# Reading a minibinder interface on a universal stress protein

The surface this binder covers is a patchwork of helices, strands and loops, with nonpolar side chains set among charged ones. It belongs to a universal stress protein from Fulvivirga sp., possibly just one domain of it. Every structure and binding effect described here is computed, not measured.

Target sequence: MSKELKIVFATDFTDAADNAIQYGIDFSKALAGNELECYLVHAYKHFVPYNNTPAIPVIENESLKEELKTRLAERSNELQELIDVTPIFKRGNVTEVLEEIVADKAPDLIIMGTRERSAFERMTLGTHTAEVIKKVNCPVLAIPLEAEFKKLKNNIYSRL

Starting binder, 64 residues: MSEKVKELNKLLYSGSDYSKEEKIEYLKKLYKELKKIKKEKPEHARHLEIMMAIAEHFIEMLEQ

In silico complex, binder last:
Amino acid sequence: MSKELKIVFATDFTDAADNAIQYGIDFSKALAGNELECYLVHAYKHFVPYNNTPAIPVIENESLKEELKTRLAERSNELQELIDVTPIFKRGNVTEVLEEIVADKAPDLIIMGTRERSAFERMTLGTHTAEVIKKVNCPVLAIPLEAEFKKLKNNIYSRL
Amino acid sequence: MSEKVKELNKLLYSGSDYSKEEKIEYLKKLYKELKKIKKEKPEHARHLEIMMAIAEHFIEMLEQ
Repeated sequence: MSKELKIVFATDFTDAADNAIQYGIDFSKALAGNELECYLVHAYKHFVPYNNTPAIPVIENESLKEELKTRLAERSNELQELIDVTPIFKRGNVTEVLEEIVADKAPDLIIMGTRERSAFERMTLGTHTAEVIKKVNCPVLAIPLEAEFKKLKNNIYSRL
Repeated sequence: MSEKVKELNKLLYSGSDYSKEEKIEYLKKLYKELKKIKKEKPEHARHLEIMMAIAEHFIEMLEQ
């Protein structure tokens, strides 16, 4: 059982996402020590509804896209002190992106925050959390910002 | 297996309609079911052990 524990962290760059990432790191290390393969994922979406009467398509600014891509890289670099993490920047809604990653990478666990709006996109991971939980074939820890975090130092499962 | 993953995810979701006591009860039941499936399907043992560890951890967190 020396296979690394494969973890996907979804982020919309909110405080809830940051709290969920820290919770997920602590939990994953309790399970598998430093034997972790981690991915930090941001699903970038534009506002162009196909089946509704769109007023005017929201044309995505390439500057905003590059800003978000830079933020993901910066966050990933900050996390390198704790985990070996690879950033993934993908276009699509968060549920579709996570389904694709599950199919491609077969992660053991997904970590995400709940019900926190993104300042940039006015869309949040929380509005998709129920959908992700129902659709992905991977355990999901959905952590709200108010969740009490408890360290697991003396409650370690040694079997992994 | 997909059914058990979905069941686990619903019990872990803090916004679900289950009471704390219901979550504990259902997680303990799920743990027993996963242990039985692990004996029946050893080719899935690692995945089931991860799910069992998650369930056990959350049970302990809720019982505090």

The binder has three helices. At the start, helix 1 lies against the target from Thr129 to Ala142, while helix 3 reaches target residues near both ends of the chain, along with Phe27, Asp108 and Pro139.

Each step mutates the baseline, meaning the best design so far. Mutations are always in the binder, and the residues they touch are the target's.

## Step 1: Asn9 to Glu and Ser14 to Ile

Problem: Asn9, in helix 1, rests on the target's Ile133, Pro139 and Val140 and hydrogen bonds to the backbone of Cys138 and Val140. Ser14, in a loop, grazes Pro144. How do Glu9 and Ile14 alter recognition?

Solution: Predicted recognition worsens. Glu9 only brushes Ile133, Ile14 finds no steady partner, and the binder shifts. Unlike an amide, a carboxylate cannot donate hydrogen bonds, which may matter here, though the two mutations cannot be separated.

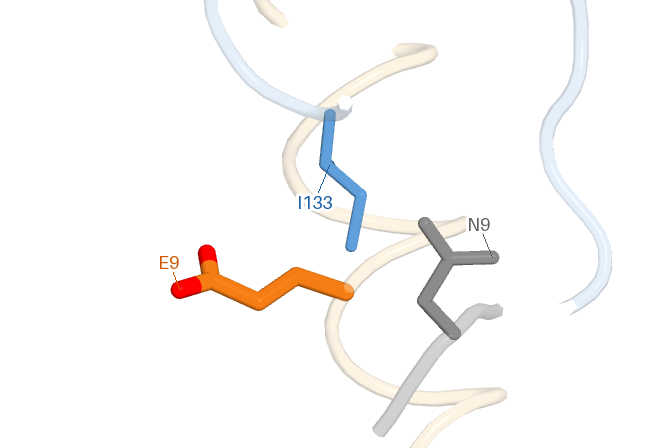
Asn9 to Glu beside target Ile133, with the old binder laid onto the new pose, the old side chain gray, the new one orange and the target's residues blue. These views use one predicted model apiece and draw its polar contacts as dashes; the text counts only contacts that most of the models share.

## Step 2: Asn9 to Tyr and Ile50 to Trp

Problem: Asn9 bonds to the target backbone, and Ile50, in helix 3, lies against target Leu5, Asp108 and Leu160. Can a variant with Tyr9 and Trp50 out-bind the baseline?

Solution: No, it is predicted to fall short. Tyr9 touches only Pro139, while Trp50 spreads across target residues including Leu5, Leu31 and Ala32. The binder shifts, apparently gaining too little around the large indole to replace its grip near Cys138.

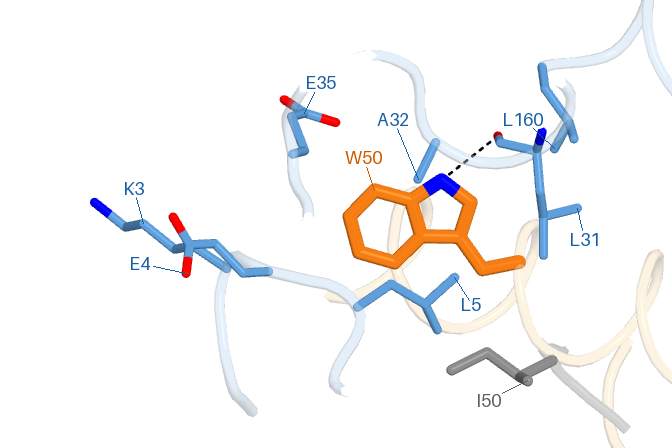
Ile50 to Trp among target Lys3, Glu4, Leu5, Leu31, Ala32, Glu35 and Leu160.

## Step 3: Asn9 to Ala

Problem: Alanine removes the amide that reaches the backbone of target Cys138 and Val140. What happens to affinity?

Solution: Predicted affinity falls. Ala9 has no lasting contact, the binder moves, and its Val5 leaves target Asn137, Cys138 and Pro139. This lone mutation suggests that the amide holds helix 1 in register.

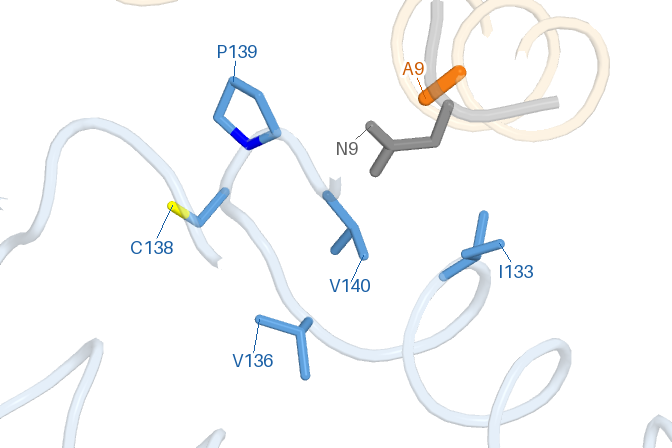
Asn9 to Ala near target Ile133, Val136, Cys138, Pro139 and Val140.

## Step 4: Ser14 to Phe

Problem: Ser14 only skims target Pro144. How does an aromatic ring here alter recognition?

Solution: Predicted recognition is essentially unchanged. Phe14 settles on no target residue, and a nonpolar ring presumably needs a surface to bury against before it can help.

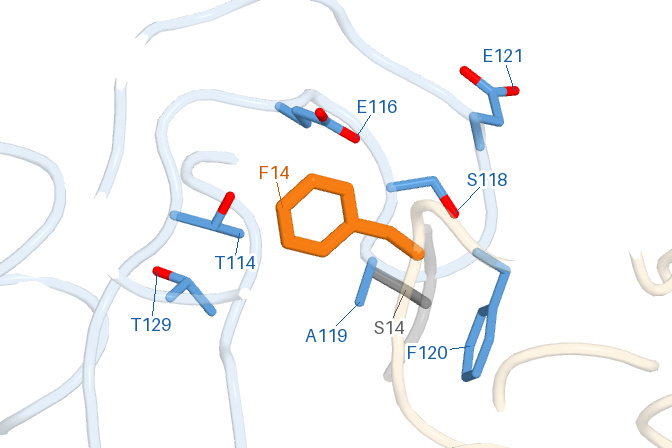
Ser14 to Phe, with target residues including Thr114, Glu116, Phe120 and Thr129.

## Step 5: Asn9 to Phe and Ile50 to Lys

Problem: Asn9 bonds to target Cys138 and Val140, and Ile50 sits between Leu5, Asp108 and Leu160. Can a variant with Phe9 and Lys50 out-bind the baseline?

Solution: No, it is predicted to fall far short, and its placement is too uncertain to read contacts from. Losing the amide and putting a charge beside leucines could both contribute.

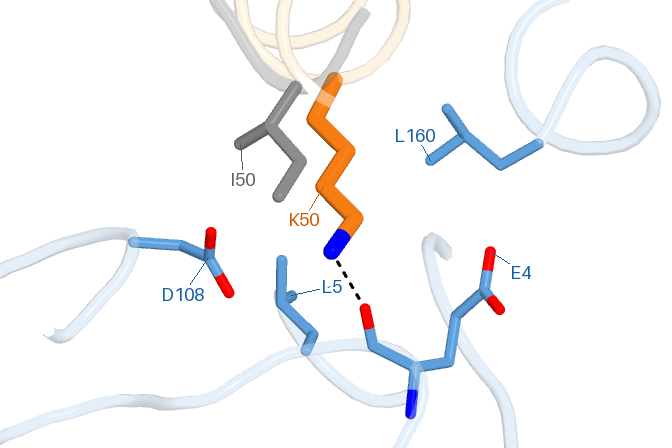
Ile50 to Lys, with target Glu4, Leu5, Asp108 and Leu160.

## Step 6: Ser2 to Asp and Asn9 to Ala

Problem: Ser2, at the start of helix 1, lightly touches target Asn137, while Asn9 bonds to the backbone nearby. What happens to affinity with Asp2 and Ala9?

Solution: Predicted affinity falls. Asp2 makes no steady contact, Ala9 touches only Ile133, and the binder shifts. Ala9 alone behaves similarly, so the missing amide could account for the loss.

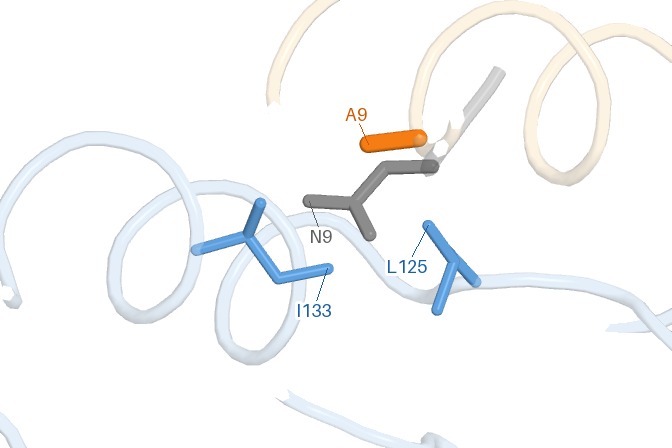
Asn9 to Ala near target Leu125 and Ile133, with the old binder laid onto the new pose.

## Step 7: Glu56 to Asp

Problem: Glu56, in helix 3, forms a salt bridge with target Arg159. How does a shorter acid alter recognition?

Solution: Predicted recognition stays about the same. Asp56 keeps the bridge and touches Ile156, so either length seems to serve. The starting design remains the baseline.

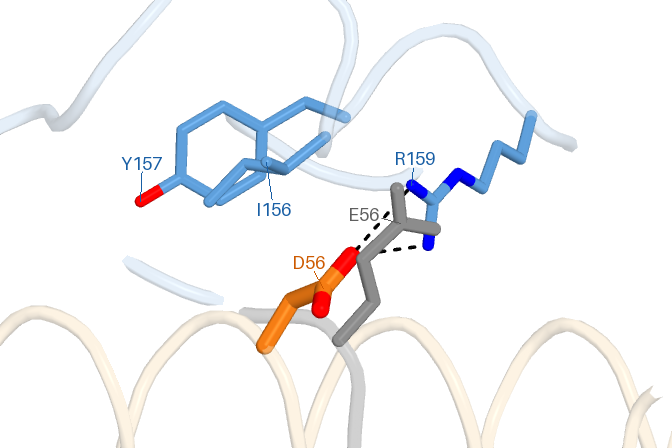
Glu56 to Asp beside target Ile156, Tyr157 and Arg159.

## Step 8: His47 to Phe and Met61 to Val

Problem: In helix 3, His47 grazes target Asp108, and Met61 grazes Tyr23 and Leu152. Can a variant with Phe47 and Val61 out-bind the baseline?

Solution: Yes, it is predicted to, and both mutations are carried forward. Phe47 lies on target Pro139, while Val61 still only skims Tyr23 and Leu152. Aromatic rings stack well on proline, a plausible source of the gain, but neither mutation is tested alone.

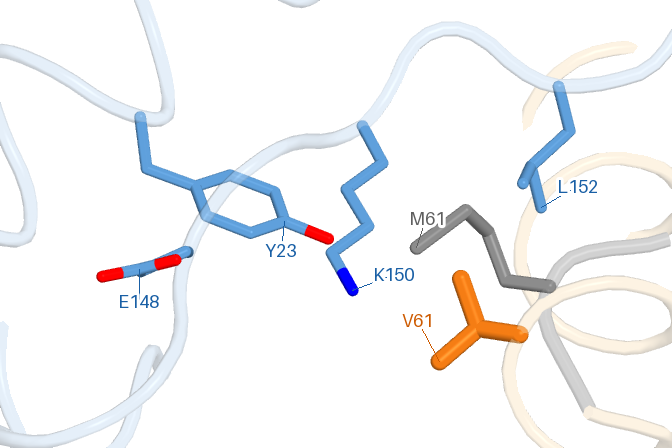
Met61 to Val near target Tyr23, Glu148, Lys150 and Leu152.

## Step 9: Ser2 to Asp

Problem: Ser2 makes glancing contact with target Asn137. What happens to affinity when aspartate is introduced by itself?

Solution: Predicted affinity falls, so Ser2 stays. Asp2 actually sits more firmly against Asn137, and the contacts leave the loss unexplained.

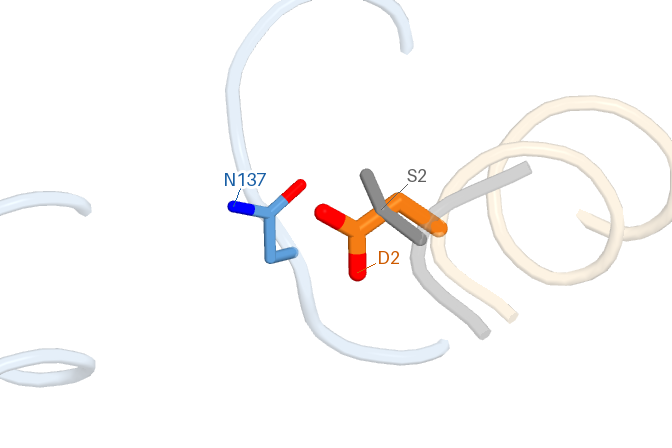
Ser2 to Asp beside target Asn137.

## Step 10: Lys6 to Arg

Problem: Lys6, in helix 1, leans on target Lys134 and Lys135. How does arginine alter recognition?

Solution: Predicted recognition improves, and Arg6 joins the baseline. It keeps those contacts and adds a hydrogen bond to target Asn137, while the binder's Lys10 gains contact with Lys134. With the charge unchanged, the likely advantage is the guanidinium group's reach and hydrogen bonding.

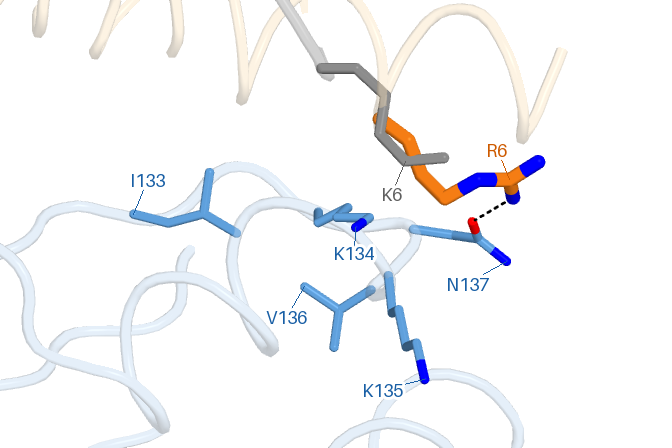
Lys6 to Arg along target Ile133, Lys134, Lys135, Val136 and Asn137.

## Step 11: Tyr13 to Phe

Problem: Tyr13, in helix 1, now nestles among target Met123, Leu125, Ile133 and Ala142, and hydrogen bonds to the backbone of Val140 and Ala142. Can the Phe13 variant out-bind the baseline?

Solution: No, it is predicted to fall far short. Phe13 keeps only Ile133 and Ala142, and other helix 1 contacts slip. Only a hydroxyl has been removed, so its backbone bonds probably anchor the ring.

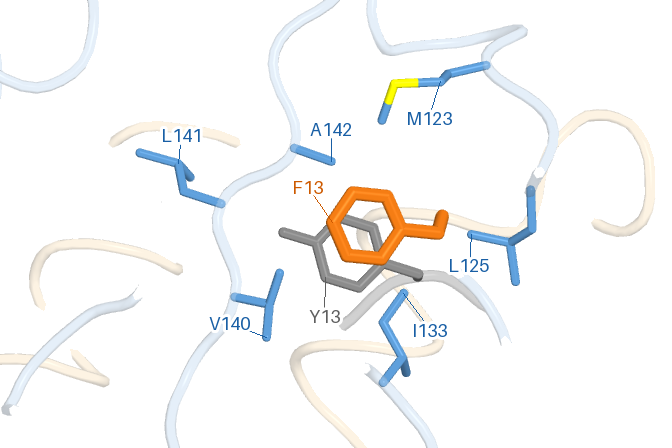
Tyr13 to Phe among target Met123, Leu125, Ile133, Val140, Leu141 and Ala142.

## Step 12: Tyr13 to Lys and Ala53 to Val

Problem: Tyr13 combines nonpolar packing with bonds to the target backbone, and Ala53, in helix 3, touches target Leu31. What happens to affinity with Lys13 and Val53?

Solution: Predicted affinity falls sharply. Lys13 retains only Ile133, while Val53 keeps Leu31 and adds Tyr157. A flexible, charged chain seems a poor substitute for tyrosine, although Val53's share is unknown.

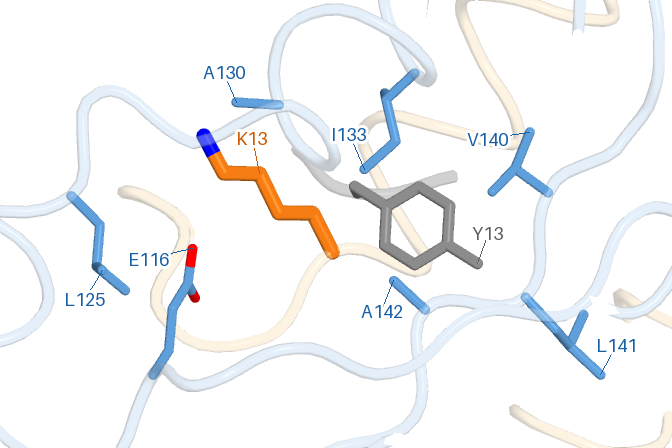
Tyr13 to Lys, with target residues including Leu125, Ile133, Val140 and Ala142.

## Step 13: Lys23 to Arg

Problem: The binder's Lys23, in helix 2, hydrogen bonds to the backbone of target Glu121. How does arginine alter recognition?

Solution: Predicted recognition is much the same, and Lys23 stays. Arg23 bonds to the backbone of Phe120 instead, apparently an even trade.

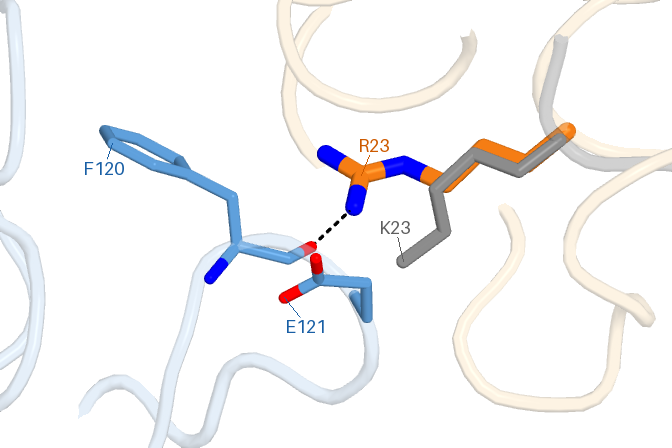
Lys23 to Arg beside target Phe120 and Glu121.

## Step 14: Arg6 to Lys and Lys20 to Glu

Problem: Arg6 engages target Lys134, Lys135 and Asn137, while Lys20, in helix 2, brushes Glu121. Can a variant with Lys6 and Glu20 out-bind the baseline?

Solution: No, it is predicted to fall far short. Lys6 merely grazes Lys134, and Glu20 has no steady partner. Undoing step 10 probably contributes, and an acid near Glu121 may add repulsion.

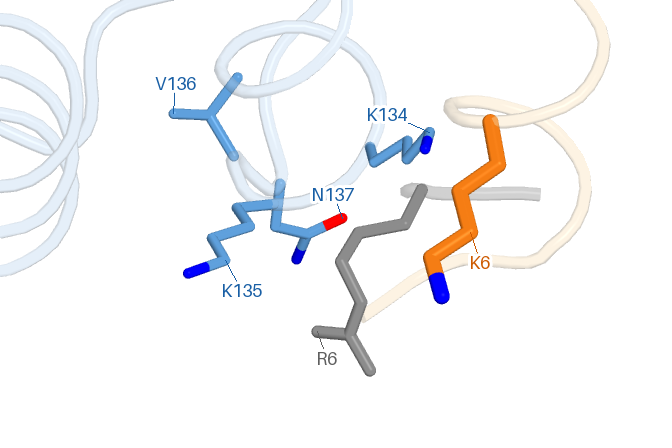
Arg6 to Lys along target Lys134, Lys135, Val136 and Asn137.

## Step 15: Asp17 to Glu and Lys20 to Arg

Problem: Asp17, in a loop, skims target Arg122, and Lys20 skims Glu121. What happens to affinity with Glu17 and Arg20?

Solution: Predicted affinity holds about steady, and neither is kept. Glu17 drifts out of contact while Arg20 rests on Glu121. Both preserve charge at the rim of the interface, which may be why little changes.

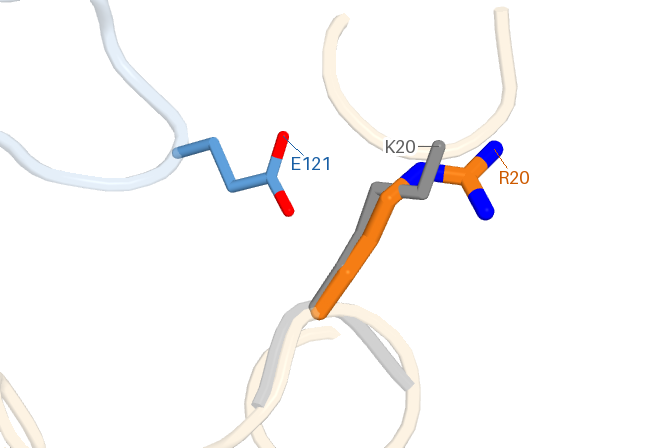
Lys20 to Arg beside target Glu121.

## Step 16: Phe47 to Leu and Leu62 to Glu

Problem: In helix 3, Phe47 covers target Pro139 and Leu62 lies against Glu121. How do Leu47 and Glu62 alter recognition?

Solution: Predicted recognition worsens. Leu47 still reaches Pro139, but Glu62 loses contact and parts of helix 1 loosen. The missing ring, repulsion from Glu121, or both could be responsible.

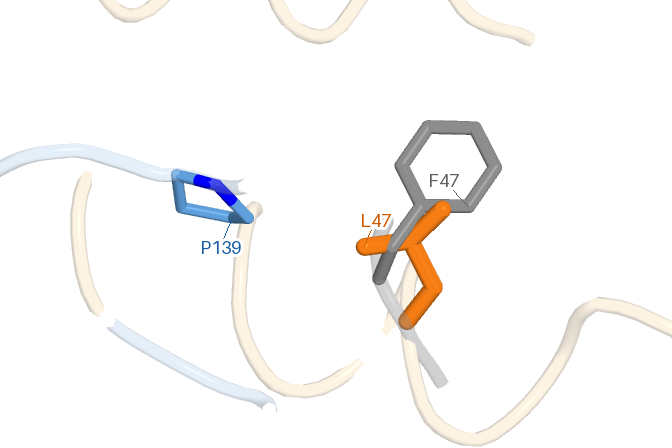
Phe47 to Leu beside target Pro139.

## Step 17: Gln64 to Leu

Problem: Gln64, the binder's C-terminal residue, just reaches target Lys150. Can the Leu64 variant out-bind the baseline?

Solution: No, the prediction is roughly a tie. Leu64 meets target Leu152, but a contact at a potentially mobile chain end may be worth little.

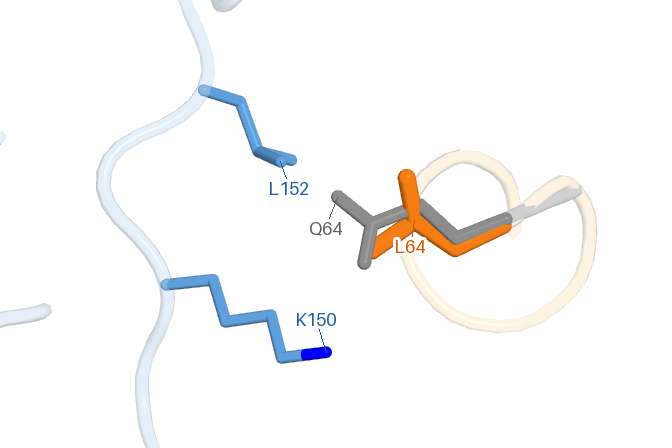
Gln64 to Leu near target Lys150 and Leu152.

## Step 18: Glu60 to Trp

Problem: Glu60, in helix 3, rests on target Leu152. What happens to affinity when tryptophan is introduced?

Solution: Predicted affinity holds about steady, so Glu60 stays. Trp60 touches the same leucine, and its extra bulk seems to find nothing more to bury against.

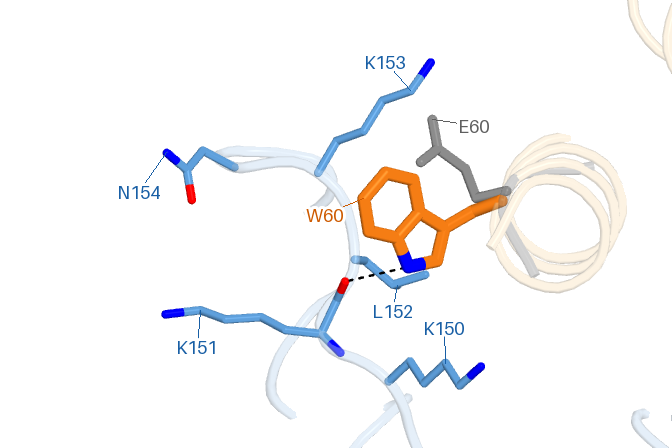
Glu60 to Trp along target Lys150, Lys151, Leu152, Lys153 and Asn154.

## Step 19: Asp17 to Glu and Tyr18 to Ile

Problem: In the loop after helix 1, Asp17 brushes target Arg122, and Tyr18 hydrogen bonds to it through its own backbone. How do Glu17 and Ile18 alter recognition?

Solution: Predicted recognition worsens greatly. Neither residue holds a contact, and the binder's Arg6 and Asn9 lose some packing. Glu17 is tolerated in step 15, so suspicion falls on Ile18, which may reshape the loop, though it is not tested alone.

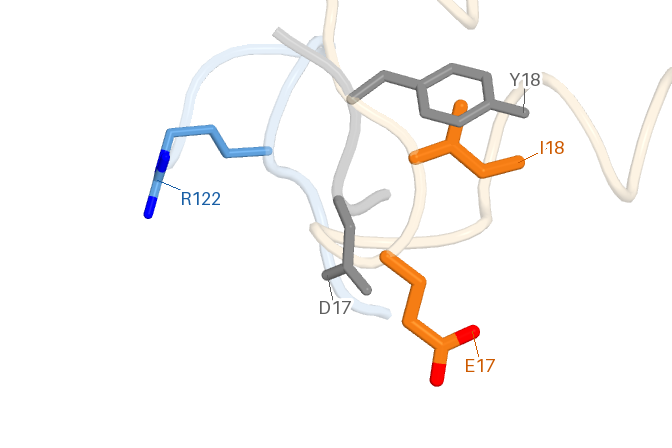
Tyr18 to Ile and Asp17 to Glu near target Arg122.

## What this target wants from a binder

The best design is the baseline from step 10, carrying Lys6 to Arg, His47 to Phe and Met61 to Val. It is predicted to bind far better than the start, with a confidently modelled interface.

Final binder: MSEKVRELNKLLYSGSDYSKEEKIEYLKKLYKELKKIKKEKPEHARFLEIMMAIAEHFIEVLEQ

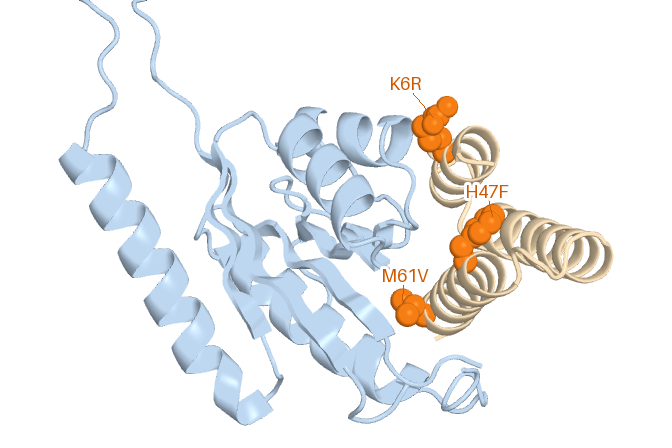
The whole final complex, with the target pale blue, the binder pale orange and the side chains that differ from the start as orange spheres.

In helix 1, the predictions favor side chains that hydrogen bond as well as pack. Asn9 offers an amide to the backbone of target Cys138 and Val140, Tyr13 offers a hydroxyl to that of Val140 and Ala142, and Arg6 reaches Asn137.

In helix 3, they favor Phe47 together with Val61, within a largely nonpolar face. The binder's Phe47, Ile50 and Met51 cover target Pro139, its Ile54 and Phe58 meet Leu141, and its Val61, in the final model, touches Phe120. Charges flank this face, with the binder's Arg46 pairing with target Asp108 and either acid at position 56 with Arg159. Between the helices, the predictions favor keeping Tyr18, whose backbone bonds to target Arg122.

They argue against replacing the binder's Asn9 or Tyr13, or putting Asp at position 2. Acids at 20 or 62, near target Glu121, and Trp or Lys at 50 also look risky, though each appears only in a paired mutation. Larger or more nonpolar side chains at 14, 60 and 64 bring no predicted gain.